Nanobody design against peptidase inhibitor I78

The target is peptidase inhibitor I78 from Erythrobacteraceae.

Target sequence, possibly a single domain: MRIPILTSLALPLAACAGNAEPAETPADRMRQLTGGMCDADAVQNYLGRQANDEIGEEIVEKSGATILRWGPPYSNWTMDYRSNRVNVRYDAAMTITEITCG

Starting nanobody, numbered sequentially along the chain: QVQLVESGGGLVQTGDSLRLSCAASGRTSSLQAMGWFRQAPGKERELVAAIGVIFGSTYYADFAKGRFTISRDNAKNMLYLRMSSLKPEDTAVYYCAAIEDYFYYFRAEEVDYWGQGTQVTVSS

All structures and binding outcomes here are computed predictions, and none comes from an assay.

1. Q32H in CDR1, with F55I and G56N in CDR2, is predicted to diminish binding. In the parent sequence, binder Q32 rests against target R69 and W70 and hydrogen bonds to the W70 backbone. Binder F55 nestles among target A51, N52, D53, W70, Y90 and M94, while binder G56 only grazes D53. The variant cannot be placed reliably, so the loss cannot be traced to one change.

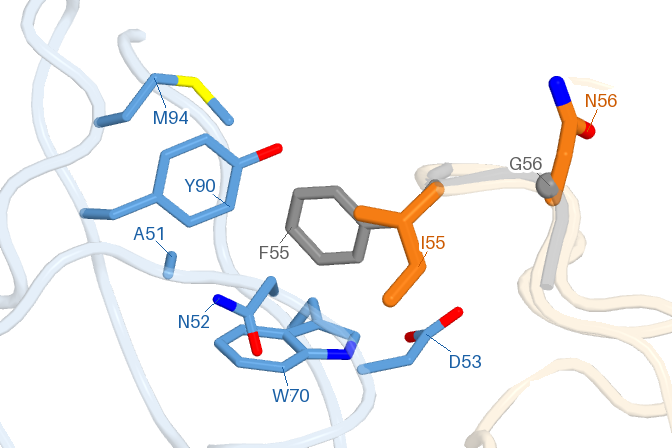
F55I and G56N overlaid on the earlier pose near target D53, W70 and Y90, with old side chains gray, new ones orange and target residues blue. Each close-up shows one of several predicted models, with close polar atoms joined by dashes; the description keeps to bonds found in a majority of the models.

2. G56R in CDR2 and Y104N in CDR3 give a design that is inferior by the score. Binder Y104 lies against the target's G56, E57 and V60 and hydrogen bonds to the backbone of G56 and E57. The shorter asparagine may not reach them, or arginine may crowd CDR2, but no dependable pose emerges to settle this.

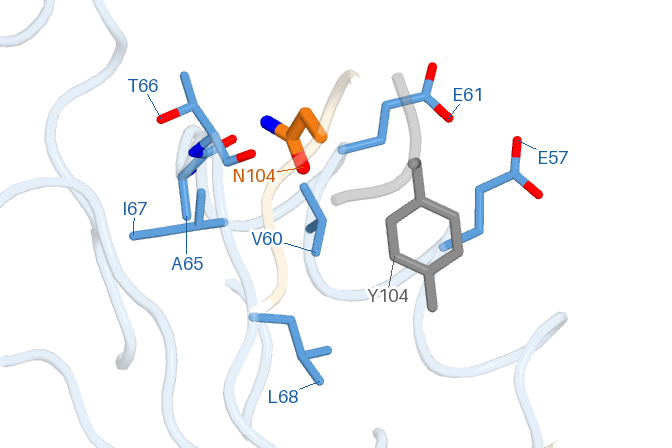
Y104N overlaid on the earlier pose near target E57, V60 and L68.

3. I99A in CDR3 is predicted to boost binding, and the variant becomes the parent sequence. Neither isoleucine nor alanine makes lasting contact with the target, yet the pose shifts. The smaller side chain may let the loop settle differently, though its contacts offer no explanation.

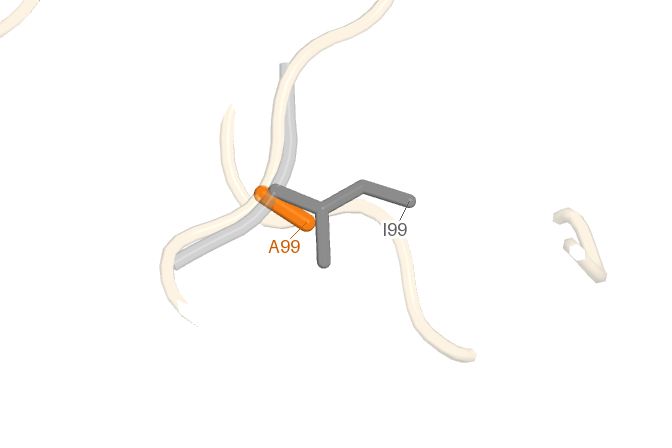
I99A with the old binder overlaid on the new pose and no target residue close enough to draw.

4. F55Y with Y104H and F106S in CDR3 is far inferior by the score. In the parent sequence, binder Y104 now leans only on target E57, and binder F106 has no consistent contact. Tyrosine keeps the ring at position 55 but adds a hydroxyl that the site around target W70 and Y90 may not accommodate. The pose is too uncertain to test that idea.

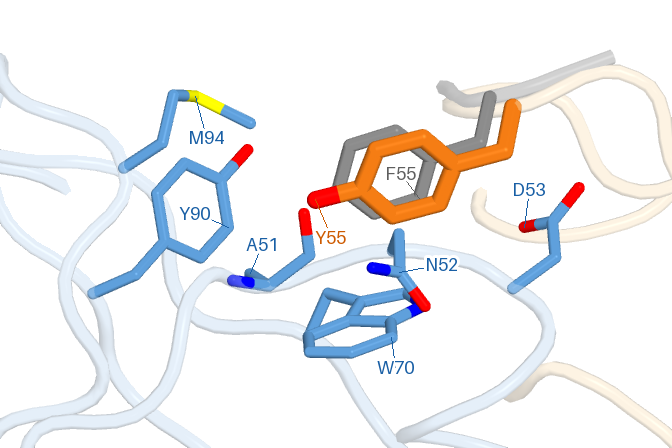
F55Y near target W70, Y90 and M94.

5. Combining F55Y, S57D in CDR2 and D101A in CDR3 is predicted to diminish binding sharply. Binder S57 hydrogen bonds to target D53 through both backbone and side chain, so an aspartate could bring like charges together. Binder D101 touches target I67 and forms salt bridges with R82 and R85, which alanine cannot do. Any of these changes could contribute, and the model finds no convincing placement.

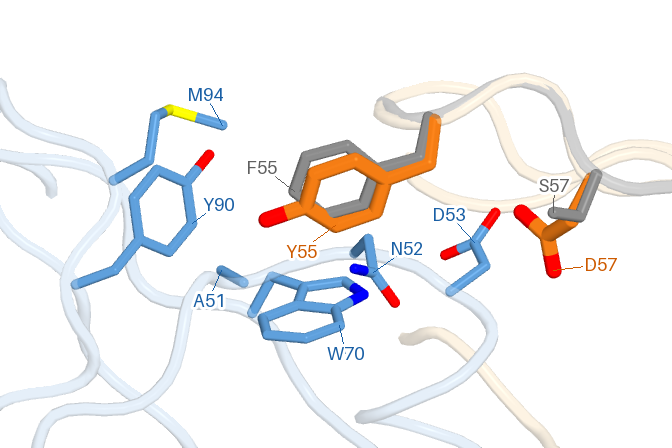
F55Y and S57D overlaid on the earlier pose near target D53, W70 and Y90.

6. Y104K and R107P, both in CDR3, are superior by the score and are carried forward. Binder K104 still lies against target E57, now offering a complementary charge. Binder R107 sat close to the positive target R31, and proline, which has no persistent contact, removes that likely repulsion. The pose shifts, and binder Y102 gains a hydrogen bond to target E57. Better charge matching is a plausible reason, though the changes are not tested separately.

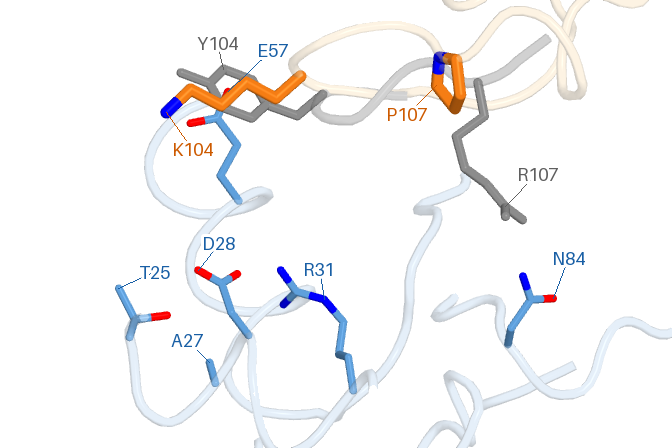
Y104K and R107P with target R31, D28 and E57.

7. The CDR3 changes D101E, A108E and E110Y leave predicted binding about the same, and the parent sequence stays. Binder E101 keeps the salt bridges to target R82 and R85 and adds packing against I67, L68 and R85. Binder Y110 stays on target I67 but trades the glutamate's salt bridge with R82 for a hydrogen bond to N84. Position 108 makes no regular contact either way. Gains and losses may cancel.

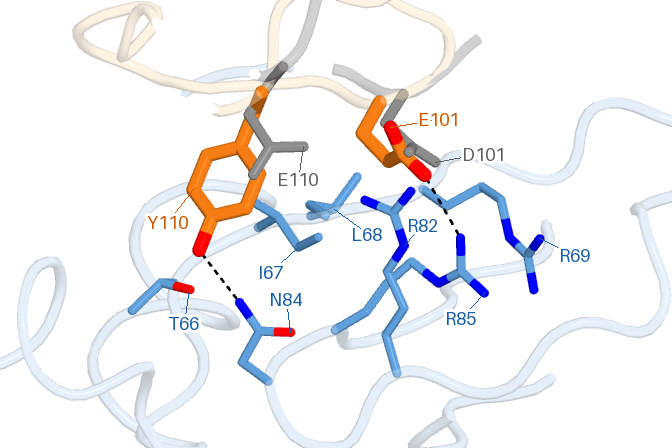
D101E and E110Y near target I67, R82, N84 and R85.

8. D101Q alone is about level with the parent sequence by the score and is not kept. The binder's glutamine gives up the salt bridges to target R82 and R85, but hydrogen bonds to R85 and rests on I67. A negative charge here therefore seems dispensable when a polar side chain supplies other contacts.

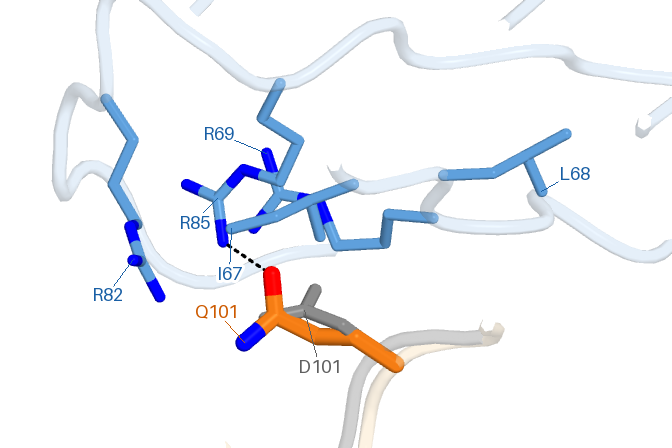
D101Q near target I67, R82 and R85.

9. F55N with E110Q is predicted to diminish binding greatly. Asparagine puts a small polar group where the binder's phenyl ring met target W70, Y90 and M94. Glutamine removes the charge that pairs binder E110 with target R82. No trustworthy pose results, but since that salt bridge was lost without a net penalty in trial 7, F55N is the likelier cause.

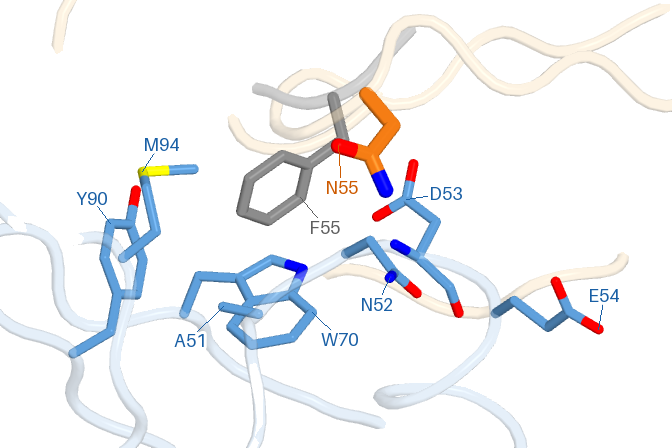
F55N overlaid on the earlier pose near target W70, Y90 and M94.

10. Pairing F55Y with F103L in CDR3 makes the design far inferior by the score. Binder F103 lies on target I67, a hydrophobic contact that leucine might keep, but the variant's placement is unresolved. F55Y has now fared badly with different partners, which casts suspicion on the hydroxyl without isolating it.

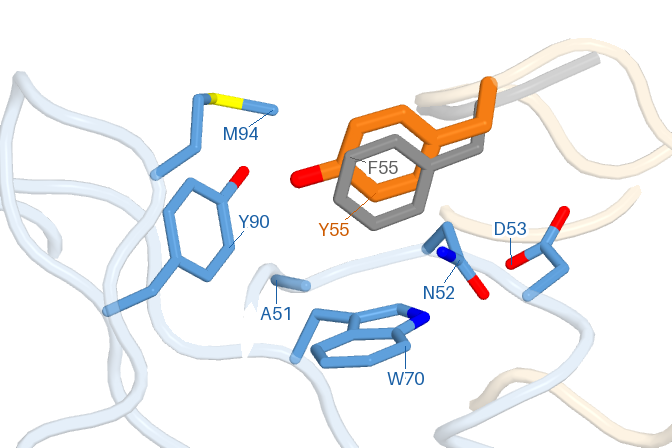
F55Y overlaid on the earlier pose near target A51, W70 and Y90.

11. With G52Y in CDR2, G56S and E100D in CDR3, predicted binding is greatly diminished. Binder positions 52 and 56 only brush target D53, both before and after. Binder E100 has faint contact with target R69 and T78, which the shorter aspartate loses. These small differences do not account for so large a drop, although replacing glycines could strain the CDR2 backbone.

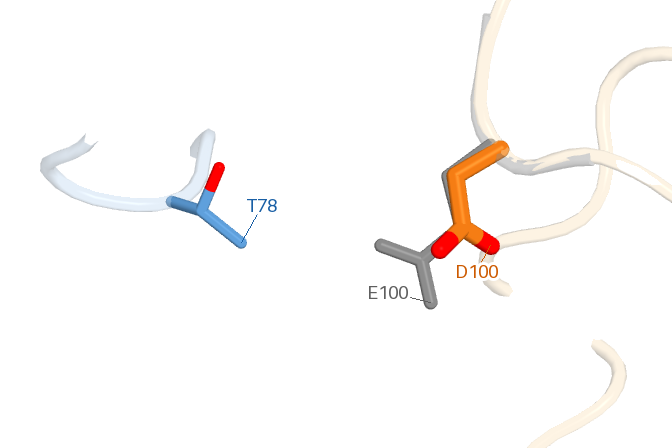
E100D near target T78.

12. G56S with D101E makes little difference by the score, so the parent sequence is retained. Binder S56 skims target D53 as glycine did, while binder E101 preserves the salt bridges to R82 and R85 and adds packing on I67 and L68. Binder Y102 gains packing against target E57, and binder S57 loses its backbone hydrogen bond to D53. Serine appears tolerable at 56, which points to G52Y or E100D in trial 11.

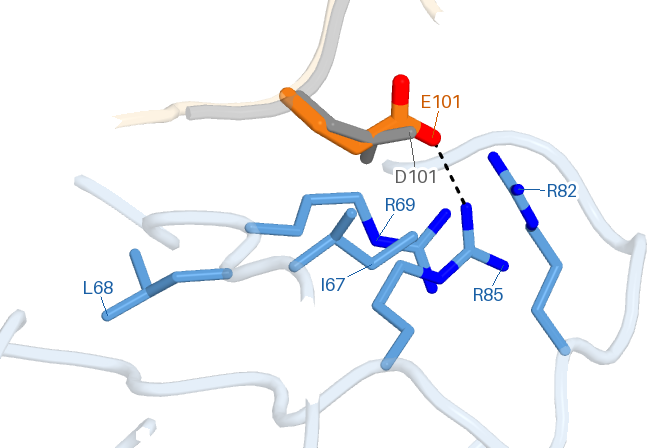
D101E near target I67, L68, R82 and R85.

13. F55L on its own is predicted to diminish binding sharply. The binder's leucine still meets target N52, D53 and W70 but no longer reaches A51, Y90 or M94. Being hydrophobic is apparently not enough, and the site seems to need the length and flat face of the phenyl ring.

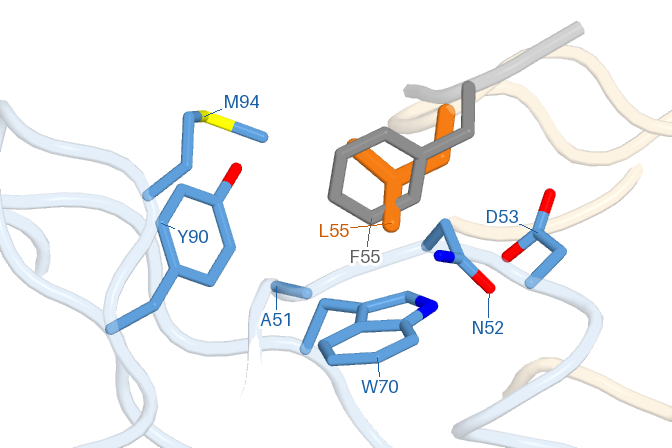
F55L with target A51, N52, D53, W70, Y90 and M94.

14. The single change F55I is far inferior by the score. With isoleucine in place of the ring that spans target W70, Y90 and M94, the binder has no reliable pose. This side chain branches near the backbone and probably fills the site poorly, which could also explain the loss in trial 1.

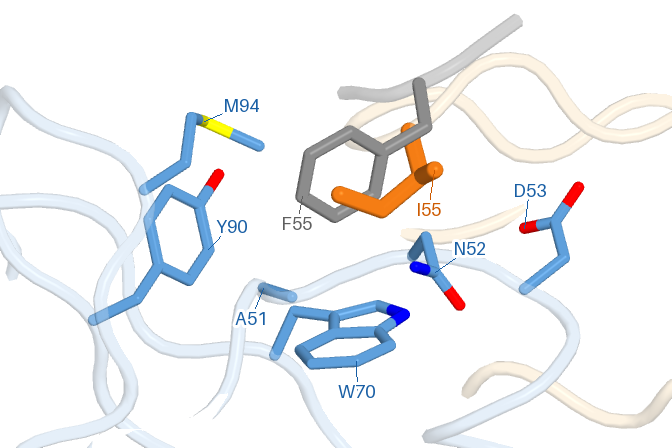
F55I near target W70, Y90 and M94.

15. G52D alone is predicted to diminish binding greatly. The binder's aspartate, like the glycine, is only marginally in contact with target D53. However, binder S57 loses its backbone hydrogen bond to D53, and binder Y102 no longer packs against it. Charge repulsion may contribute, but the drop with the neutral G52Y in trial 11 suggests that there may simply be little room for a side chain.

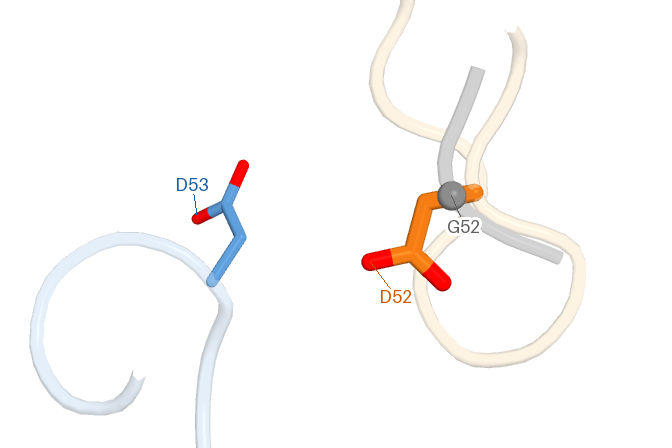
G52D beside target D53.

16. F55D together with Y102H in CDR3 is far inferior by the score. Binder Y102 lies against target D53 and L68, hydrogen bonds to E57 and makes a backbone-to-backbone hydrogen bond with L68. Histidine shortens that side chain, while aspartate at 55 brings charge into a largely hydrophobic site beside target D53. The model cannot dock the variant confidently, and the share of each change is unknown.

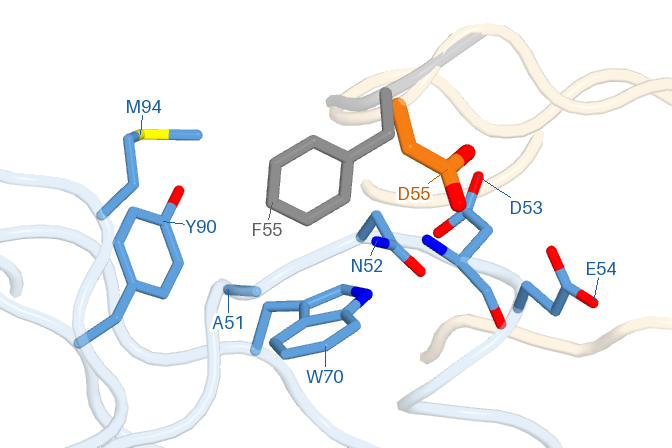
F55D overlaid on the earlier pose near target D53, W70 and Y90.

17. G52P, D101S and E110D together are predicted to diminish binding. The pose shifts, and binder S101 touches target I67 and R69 without the aspartate's salt bridges. Binder D110 keeps I67 and R82 and adds a salt bridge to target R31, while binder E109 and D112 pair with R31 and R82 respectively. Meanwhile, binder P52 loses touch with target D53, binder S57 and Y102 stop packing on it, and the S57 backbone hydrogen bond disappears. The new charge pairs apparently do not compensate for these losses.

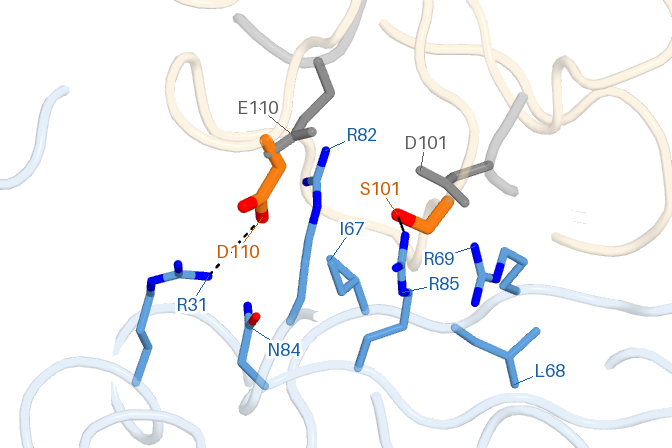
D101S and E110D near target R31, I67, R69 and R82.

18. Q32M with Y102V proves far inferior by the score. In a shifted pose, binder M32 touches target P72 instead of R69 and W70, and the hydrogen bond to the W70 backbone is gone. Binder V102 retains the backbone bond to target L68 and meets W70, but loses the tyrosine's packing on D53 and L68 and its hydrogen bond to E57. Either loss could matter, and the backbone bond alone seems insufficient.

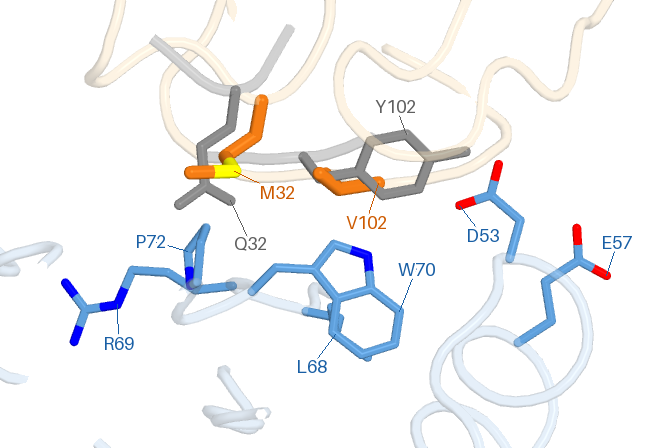
Y102V and Q32M near target E57, L68, W70 and P72.

19. F103S, A108E and E110Y are predicted to boost binding and are kept. Binder S103 only skims target T66 and I67, where phenylalanine lay against I67. Binder Y110 stays on I67 and hydrogen bonds to target T66, while binder E108 has no settled contact. The salt bridge to target R82 passes from binder position 110 to D112, and binder K104 gains one with target E57. A108E and E110Y brought no gain alongside D101E in trial 7, so the smaller serine may make room for this arrangement, though it is never tested alone.

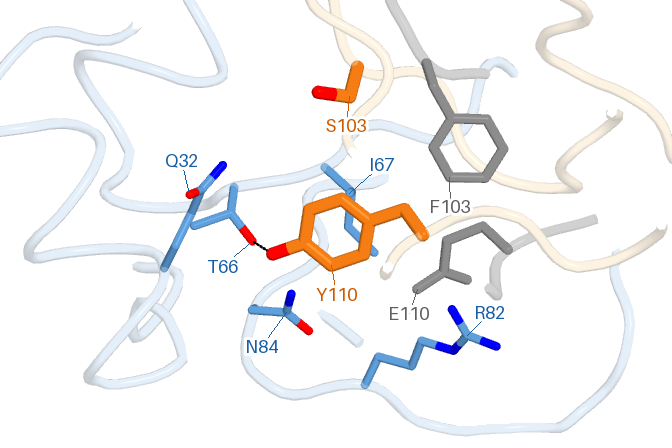
E110Y and F103S near target T66, I67 and R82.

The best design is that of trial 19, carrying I99A, F103S, Y104K, R107P, A108E and E110Y, all in CDR3. It is far superior to the start by the score, and its predicted interface is moderately confident.

Final sequence: QVQLVESGGGLVQTGDSLRLSCAASGRTSSLQAMGWFRQAPGKERELVAAIGVIFGSTYYADFAKGRFTISRDNAKNMLYLRMSSLKPEDTAVYYCAAAEDYSKYFPEEYVDYWGQGTQVTVSS

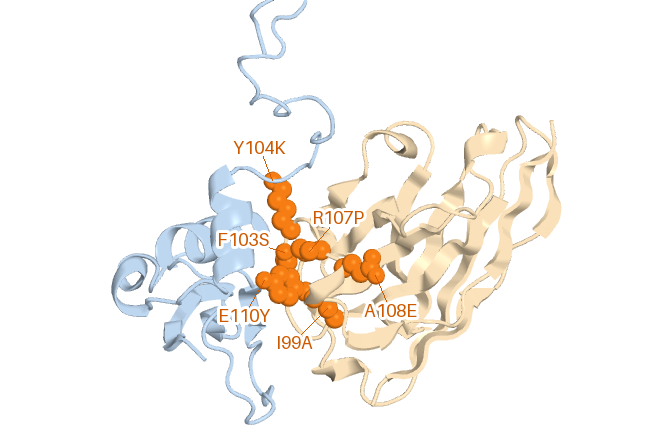
The whole final complex, with the target pale blue, the binder pale orange and side chains that differ from the start as orange spheres.

The predictions favor phenylalanine at binder position 55, reaching target A51, W70, Y90 and M94, with binder I54 also against W70. Leucine and isoleucine fall well short, and every variant with tyrosine or a small polar residue there is inferior. Glycine is favored at binder 52, along with S57 hydrogen bonding to target D53. Binder Q32 and Y102 hold the target strand from L68 to W70, and Y102 also reaches D53 and E57 on the helix. Both are best left in place, although neither is changed in isolation.

CDR3 otherwise has more latitude. The favored pattern is alanine at binder 99, lysine at 104 facing target E57, a small residue at 103 with tyrosine at 110 by target T66 and I67, and D112 near target R82. Binder 101 accepts aspartate, glutamate or glutamine near target R85. The predictions argue against placing positive charge near target R31, putting acidic residues beside target D53, or gaining peripheral salt bridges at the cost of the contacts around D53.